# Mutating a nanobody against a bacterial cupin

The target is a bacterial cupin type-2 domain-containing protein.

Target sequence: MTKNHFPAAEAETVDAGGGLTRKVGAYNDNLMCVEVSFETGTVAALHSHPHEQITYVVSGRFEFTVGEATYTVGPGDSLYKEPNIVHGATCLEAGVLIDMFTPHREDFL

Starting nanobody, numbered sequentially along the chain: EVQLVESGGGVVQPGGSLRLSCAASGFTIKSYVMYWYRQAAGIERELIARIAPRGLTKYVDSVKGRFTISRDNSENTMYLQMNSLRAEDTGLYYCAAGLARYSPSDDIDYWGQGTLVTVSS

The predicted pose of the binder on its target:
């Protein structure tokens, strides 16, 4: 039976390092939704990975680096990150992101 | 003080079984990817199995079907069940822990001291 409903009450808050926390939301082998919480001033260091990624801003304000460009983003904005593109972020005002990956992050499971 | 302490190593005949334990103190393993490495004489230390925080496992081909990694977050302990042991499984077995970070990595934050497994007739 395919699991279609991932209640927020069942999502465990997990330390993601560097002042970040995460909650894994809905996923299967190909897609994954992850809530990531940032405090003001937290830096997600530049990194890359083979996963394609969309980031959607739920709350707060962030400065993202994607490749050679930077973007200041707030609630409702989204970013697409192609496979292996270098990216990172600085949290300007504490908030929450939804990161969406394909394929899923095995290290979160 | 952070420690990983392996136990359960020993001498066993080919075809036998052993169960290794890795007890963590000074931190909780809940947010960590846990690993078993082994080191045979004259060979670099090799990763043989890993288990992610929620139980997803991966193994190298040489141990698939014979070894089972598991974790008990409530006991802050990881295990390796080794069945159908062979002479080539002889070596020093280390547990290791790496935080499951926002950026993907297999970086190791903590290493154990190792427990010796000898498979001989």
């Amino acid at each position: 039976m395919t699991k279609n409903h991932f209640p927020a009450a069942e999502a465990e808050t997990v330390d993601a390092g560097g002042g970040l926390t995460r909650k894994v939301g809905a996923y299967n082998d190909n897609l994954m939704c992850v809530e990531v919480s940032f405090e003001t001033g937290t830096v997600a260091a530049l990194h890359s990975h083979p996963h394609e990624q969309i980031t959607y801003v739920v709350s707060g304000r962030f400065e993202f680096t994607v490749g050679e460009a930077t973007y200041t983003v707030g609630p409702g904005d989204s970013l697409y990150k192609e496979p292996n593109i270098v990216h990172g972020a600085t949290c300007l005002e504490a908030g929450v992101l939804i990161d969406m990956f394909t394929p899923h992050r095995e290290d979160f499971l | 003080e952070v420690q990983l302490v392996e136990s359960g190593g020993g001498v066993v005949q080919p075809g036998g079984s052993l169960r290794l334990s890795c007890a963590a103190s000074g931190f909780t393993i809940k947010s960590y990817v846990m690993y078993w490495y082994r080191q045979a004489a004259g060979i670099e230390r090799e990763l043989i199995a890993r288990i992610a925080p929620r139980g997803l496992t991966k193994y190298v081909d040489s141990v698939k079907g014979r070894f089972t990694i598991s974790r008990d977050n409530s006991e802050n302990t990881m295990y390796l069940q080794m069945n159908s042991l062979r002479a080539e499984d002889t070596g020093l077995y280390y547990c290791a822990a790496g935080l499951a970070r926002y950026s993907p990595s297999d970086d190791i934050d903590y290493w154990g001291q190792g427990t010796l497994v000898t498979v001989s007739s």

Every structure and every change in binding described here is a computational prediction, not an experimental observation.

## 1. L56G+A100P

Problem: Binder L56 in CDR2 rests against target E106 and L109, while A100 in CDR3 hydrogen-bonds through its backbone to target R22. What does L56G+A100P do?

Solution: The mutant is a poorer predicted binder, and the parent sequence stays. No reliable placement emerges. Glycine removes a packing side chain and proline constrains the backbone, so either could be responsible.

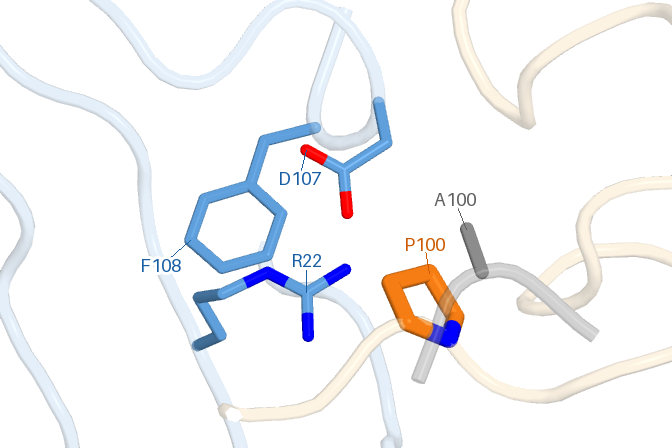
A100P beside target R22, D107 and F108, with the old side chain gray, the new one orange and target residues blue. Here and below, any dashes link polar atoms that lie close in one sampled model; only those that persist from model to model count as bonds in the text.

## 2. A52G

Problem: Binder A52 in CDR2 lies against target D107 and L109. What happens when A52G removes its methyl group?

Solution: The modelled interface improves greatly, and A52G joins the parent sequence. G52 only grazes L109. Perhaps the methyl crowds the target, or glycine's flexibility lets the loop settle more comfortably.

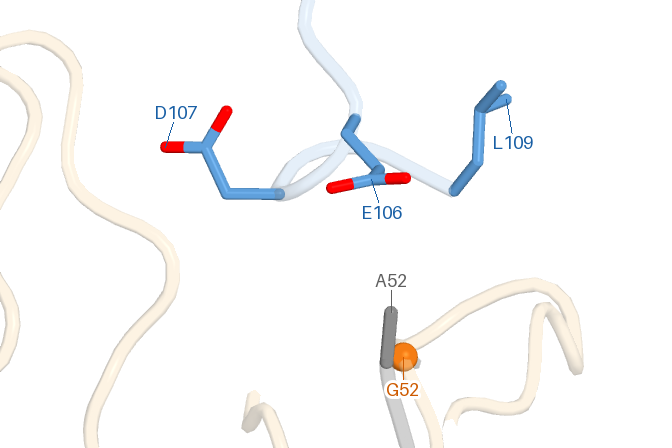
A52G with target E106, D107 and L109.

## 3. K30R

Problem: Binder K30 in CDR1 touches target E12 and forms a salt bridge with it. Does K30R make a difference?

Solution: The mutant scores about level with the parent sequence and is not kept. Arginine preserves both interactions, suggesting that either positive side chain serves. Elsewhere, binder K58 loses its packing against target E106.

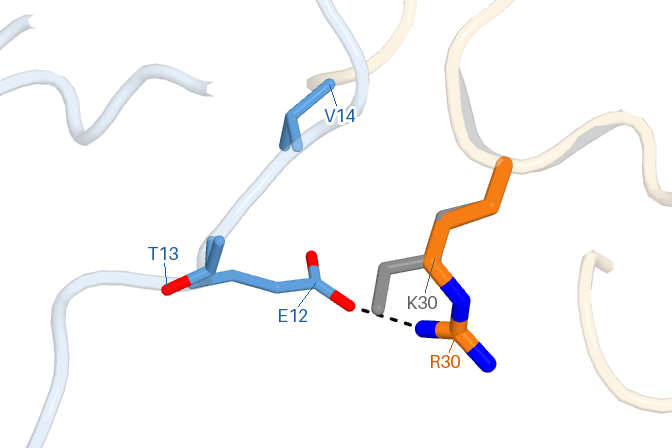
K30R with target E12, T13 and V14.

## 4. L99G+R101G

Problem: In CDR3, binder L99 leans on target D15, and the backbone of R101 hydrogen-bonds to target R105. How does L99G+R101G fare?

Solution: The calculation strongly disfavors it, and the parent sequence stands. The binding geometry becomes uncertain. Two glycines may leave the loop too floppy, besides removing the leucine's contact, but their effects cannot be separated.

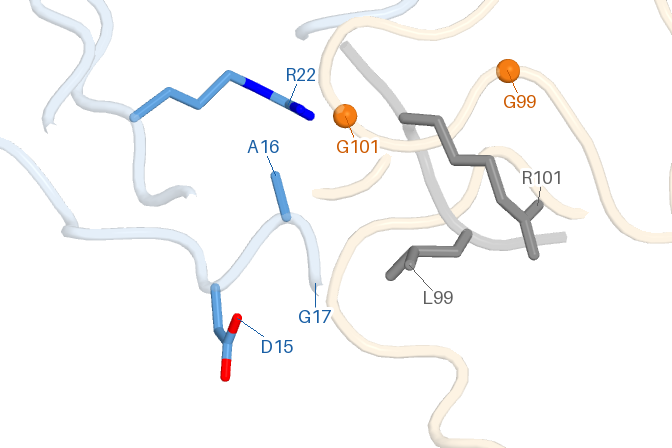
L99G+R101G with target D15, A16, G17 and R22.

## 5. R101E

Problem: Binder R101 engages target R105 through its backbone. What follows when R101E reverses the side chain's charge?

Solution: The mutant is inferior by the score and is dropped. The backbone bond survives, while binder V33 gains contact with target D107 and binder S31 stops packing against target D15. These shifts do not clearly explain the decline.

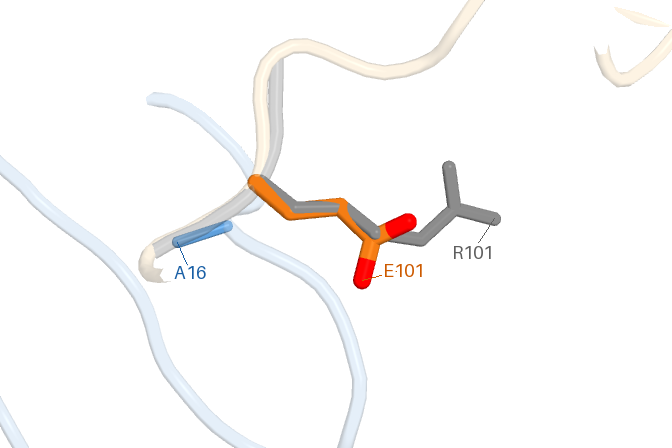
R101E beside target A16.

## 6. L56A+P104Q

Problem: Binder L56 contacts target E106 and L109, and P104 in CDR3 sits against target H49 and R105. What should we expect from L56A+P104Q?

Solution: The modelled interface deteriorates sharply, so neither mutation is kept. A56 retains its packing and backbone bond with L109 but loses E106, and Q104 finds no lasting partner. Lost packing at either site, or the loss of proline's rigidity, could account for this.

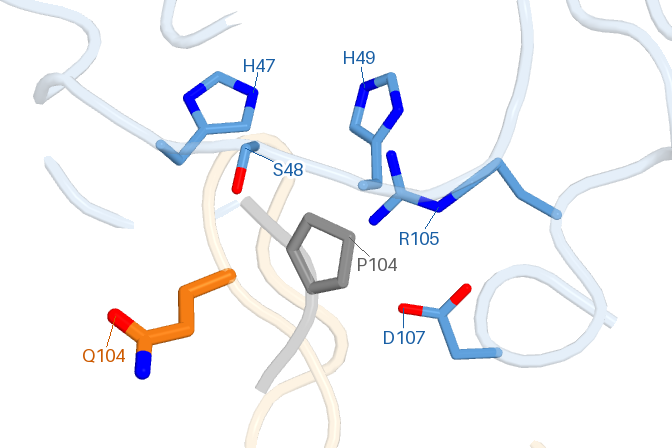
P104Q with target H47, S48, H49, R105 and D107.

## 7. R50S+R54K

Problem: In CDR2, binder R50 brushes target E106 and D107, while R54 lies against target V24 and L109 and shares a backbone hydrogen bond with L109. Where does R50S+R54K land?

Solution: Predicted binding is essentially unchanged, and the parent sequence remains. S50 makes no persistent contact, whereas K54 keeps the arginine's contacts and adds target Y27. Binder V33 and P53 also pick up target D107 and L109, respectively. The mutations may each be neutral or may cancel out.

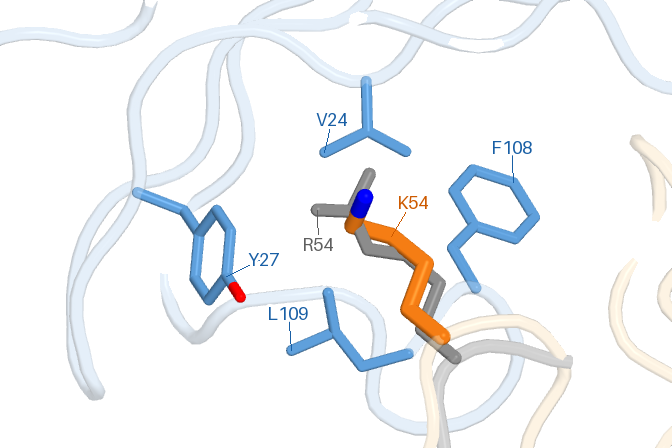
R54K with target V24, Y27, F108 and L109.

## 8. R54M

Problem: Binder R54 lays a charged side chain against target V24 and L109. How does R54M compare?

Solution: The mutant is a better predicted binder and becomes the parent sequence. M54 touches target V24, Y27 and L109 and keeps the backbone bond, although binder Y102 loses packing against target D99. Lysine also reaches Y27, so the likely advantage is methionine's uncharged, hydrophobic character on a largely nonpolar patch.

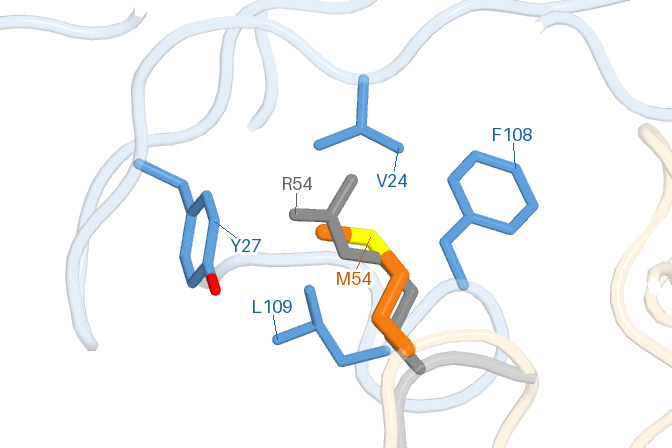
R54M with target V24, Y27, F108 and L109.

## 9. P53A

Problem: The ring of binder P53 in CDR2 rests on target F108. What is the effect of P53A?

Solution: It scores far below the parent sequence and is discarded. The nanobody can no longer be placed with confidence. Proline probably both shapes the loop and offers a nonpolar surface to the aromatic ring.

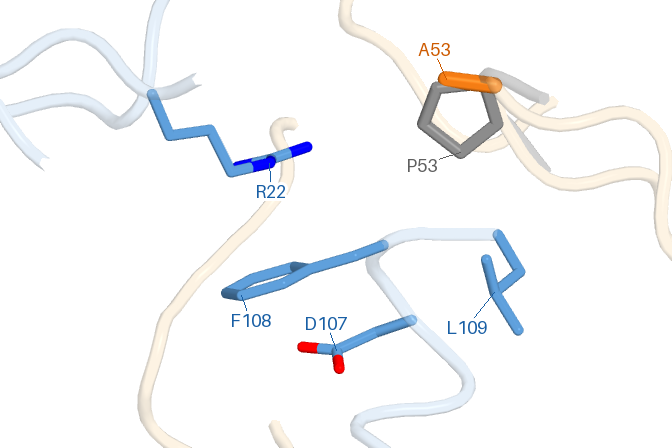
P53A, laid onto the earlier design's pose, with target R22, D107, F108 and L109.

## 10. A100W+R101W

Problem: Binder A100 and R101 use their backbones to bond to target R22 and R105, respectively. What comes of A100W+R101W?

Solution: The mutant is a much poorer predicted binder and is set aside. No dependable complex is found. Adjacent tryptophans may be too bulky for this stretch of CDR3 to approach the target, though neither can be blamed individually.

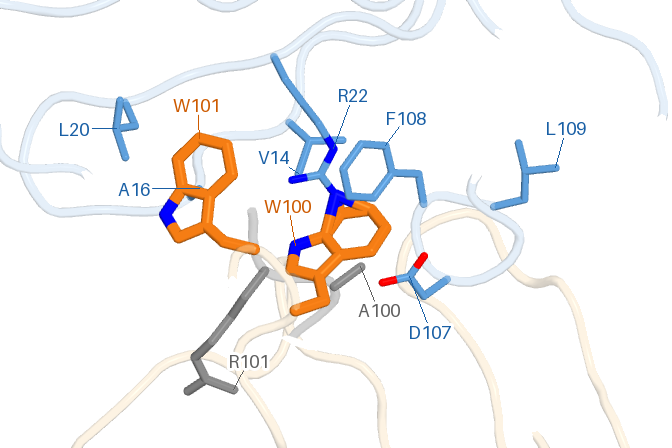
A100W+R101W with target residues including A16, R22, D107 and F108.

## 11. G98K+S103V

Problem: In CDR3, binder G98 has no consistent target partner, while S103 touches and hydrogen-bonds to target H47. How does the interface respond to G98K+S103V?

Solution: The calculation favors the mutant, and both mutations enter the parent sequence. K98 also lacks a consistent partner. V103 gives up the hydrogen bond but nestles against target A44 and H47. Binder P104 gains target H47, binder Y102 trades that histidine for packing against target D99, and binder V33 gains target D107. Closer nonpolar packing is a plausible cause, but an indirect contribution from K98 cannot be excluded.

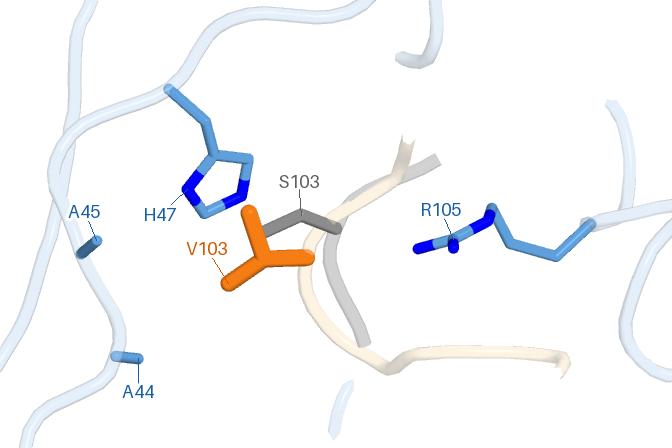
S103V with target A44, A45, H47 and R105.

## 12. K30D+G52L

Problem: Binder K30 now touches target V14 as well as its salt-bridge partner E12, and G52 just skims target L109. What does K30D+G52L bring?

Solution: The mutant is far inferior by the score, leaving the parent sequence in place. Its position on the target is unresolved. Aspartate could repel E12, and leucine could crowd a site where even alanine is disfavored.

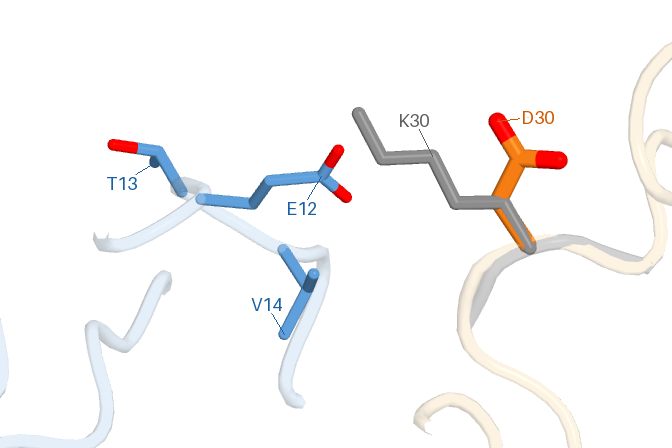
K30D, laid onto the earlier design's pose, with target E12, T13 and V14.

## 13. L56M+R101I

Problem: Binder L56 sits against target E106 and L109, and R101 makes its backbone bond to target R105. How is L56M+R101I received?

Solution: The calculation heavily disfavors it, and it is not adopted. Both positions keep their contacts, I101 adds target A16, and binder K58 gains packing against target E106. However, binder S31 and L99 both stop packing against target D15. That loss may matter, but the contacts do not readily explain so large a decline.

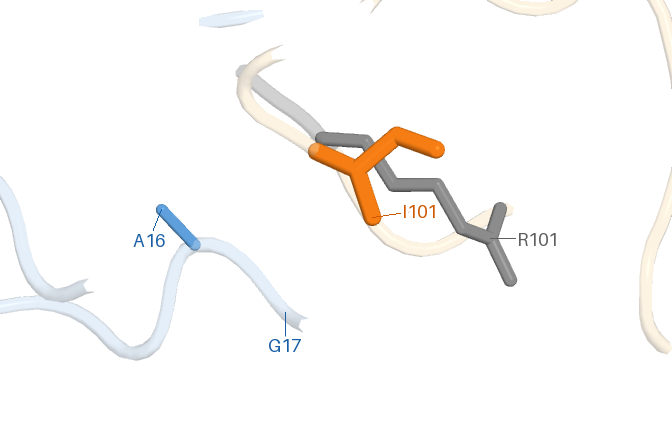
R101I with target A16 and G17.

## 14. K30R

Problem: With binder K30 touching both target E12 and V14, what does K30R do in the present parent sequence?

Solution: Again the score hardly moves, and lysine stays. R30 keeps the E12 salt bridge, loses V14 and hydrogen-bonds to the backbone of target T13. The positive charge seems to matter more than the group carrying it.

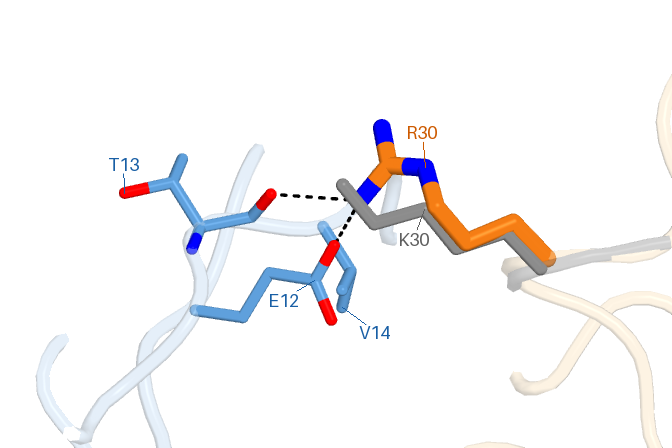
K30R beside target E12, T13 and V14.

## 15. R50K+P53E

Problem: Binder R50 now hydrogen-bonds to the backbone of target E106, and P53 meets target F108. What results from R50K+P53E?

Solution: The modelled interface deteriorates greatly, and the parent sequence holds. K50 forms a salt bridge with target E106, while E53 forms one with target R22 and touches target V14. Yet the F108 contact disappears, as does that between binder V33 and target D107. Salt bridges require charged groups to shed water, and they probably cannot replace the proline, whose importance P53A already suggests. R50K may contribute too.

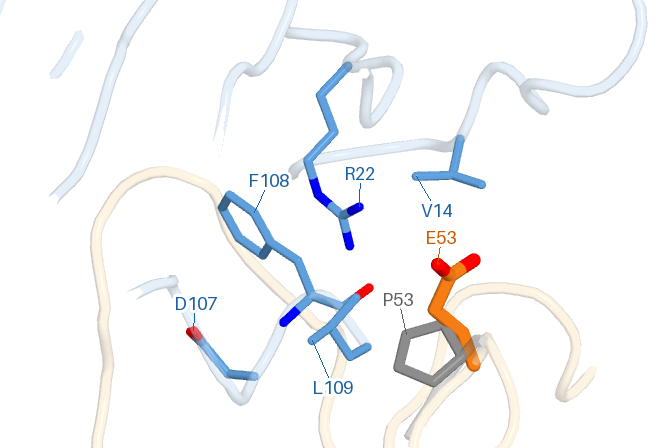
P53E with target V14, R22, D107, F108 and L109.

## 16. S31N+G52A

Problem: Binder S31 in CDR1 touches target D15 and hydrogen-bonds to its backbone, while G52 scarcely reaches target L109. Where does S31N+G52A fall?

Solution: It scores far below the parent sequence and is rejected. N31 exchanges D15 for target V14, and A52 again meets target D107 and L109. Binder P53 loses target F108, and binder L99 loses target D15. A methyl displacing CDR2 would fit the earlier A52G result, although S31N may share the blame.

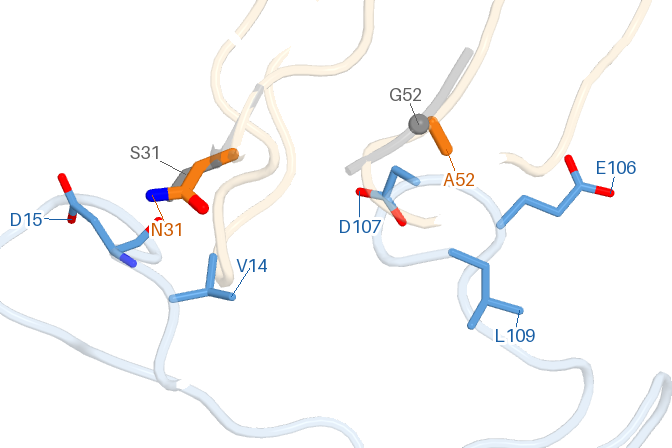
S31N+G52A with target V14, D15, E106, D107 and L109.

## 17. A100V

Problem: Binder A100 holds target R22 through a backbone hydrogen bond. What changes when A100V adds a branched side chain?

Solution: The mutant is a poorer predicted binder, so alanine remains. V100 keeps the bond and presses against target R22, D107 and F108. Meanwhile, binder V33, M54 and L99 lose target D107, Y27 and D15, respectively. The added bulk appears to gain local contact at the expense of the wider fit.

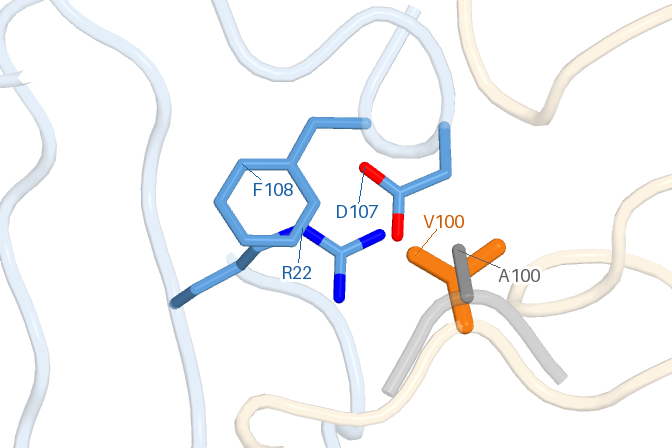
A100V with target R22, D107 and F108.

## What the target wants from a binder

The best design carries A52G+R54M+G98K+S103V. It scores far above the starting nanobody, and its interface is predicted with confidence.

Final sequence: EVQLVESGGGVVQPGGSLRLSCAASGFTIKSYVMYWYRQAAGIERELIARIGPMGLTKYVDSVKGRFTISRDNSENTMYLQMNSLRAEDTGLYYCAAKLARYVPSDDIDYWGQGTLVTVSS

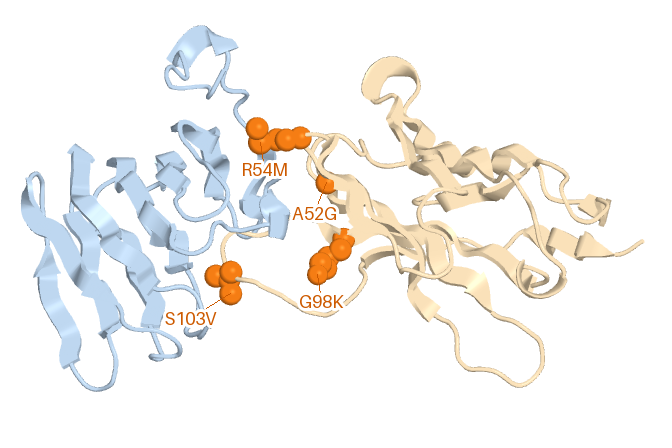
The whole final complex, with the target pale blue, the binder pale orange and side chains that differ from the start as orange spheres.

In CDR2, the predictions favor glycine at 52, proline at 53 against target F108, and hydrophobic methionine at 54 against target V24, Y27 and L109. The backbones of binder residues 54 to 56 hydrogen-bond to L109. Leucine is the safest choice at 56, though its replacements come only in double mutants.

In CDR1, they favor lysine or arginine at 30 opposite target E12 and, less certainly, serine at 31 beside target D15.

In CDR3, they favor small alanine at 100, arginine at 101, and valine at 103, tested only together with K98. Binder L99 and P104 supply packing that is probably worth keeping. Binder Y102, never mutated, appears central, lying against target L20, V36 and A44 and hydrogen-bonding to target A16, D99 and R105.

The predictions argue against added bulk at binder positions 52 and 100, replacing the proline at 53, and a negative charge at 101 or, more tentatively, at 30. They favor preserving the fit of all three loops over adding a contact or salt bridge that disturbs it.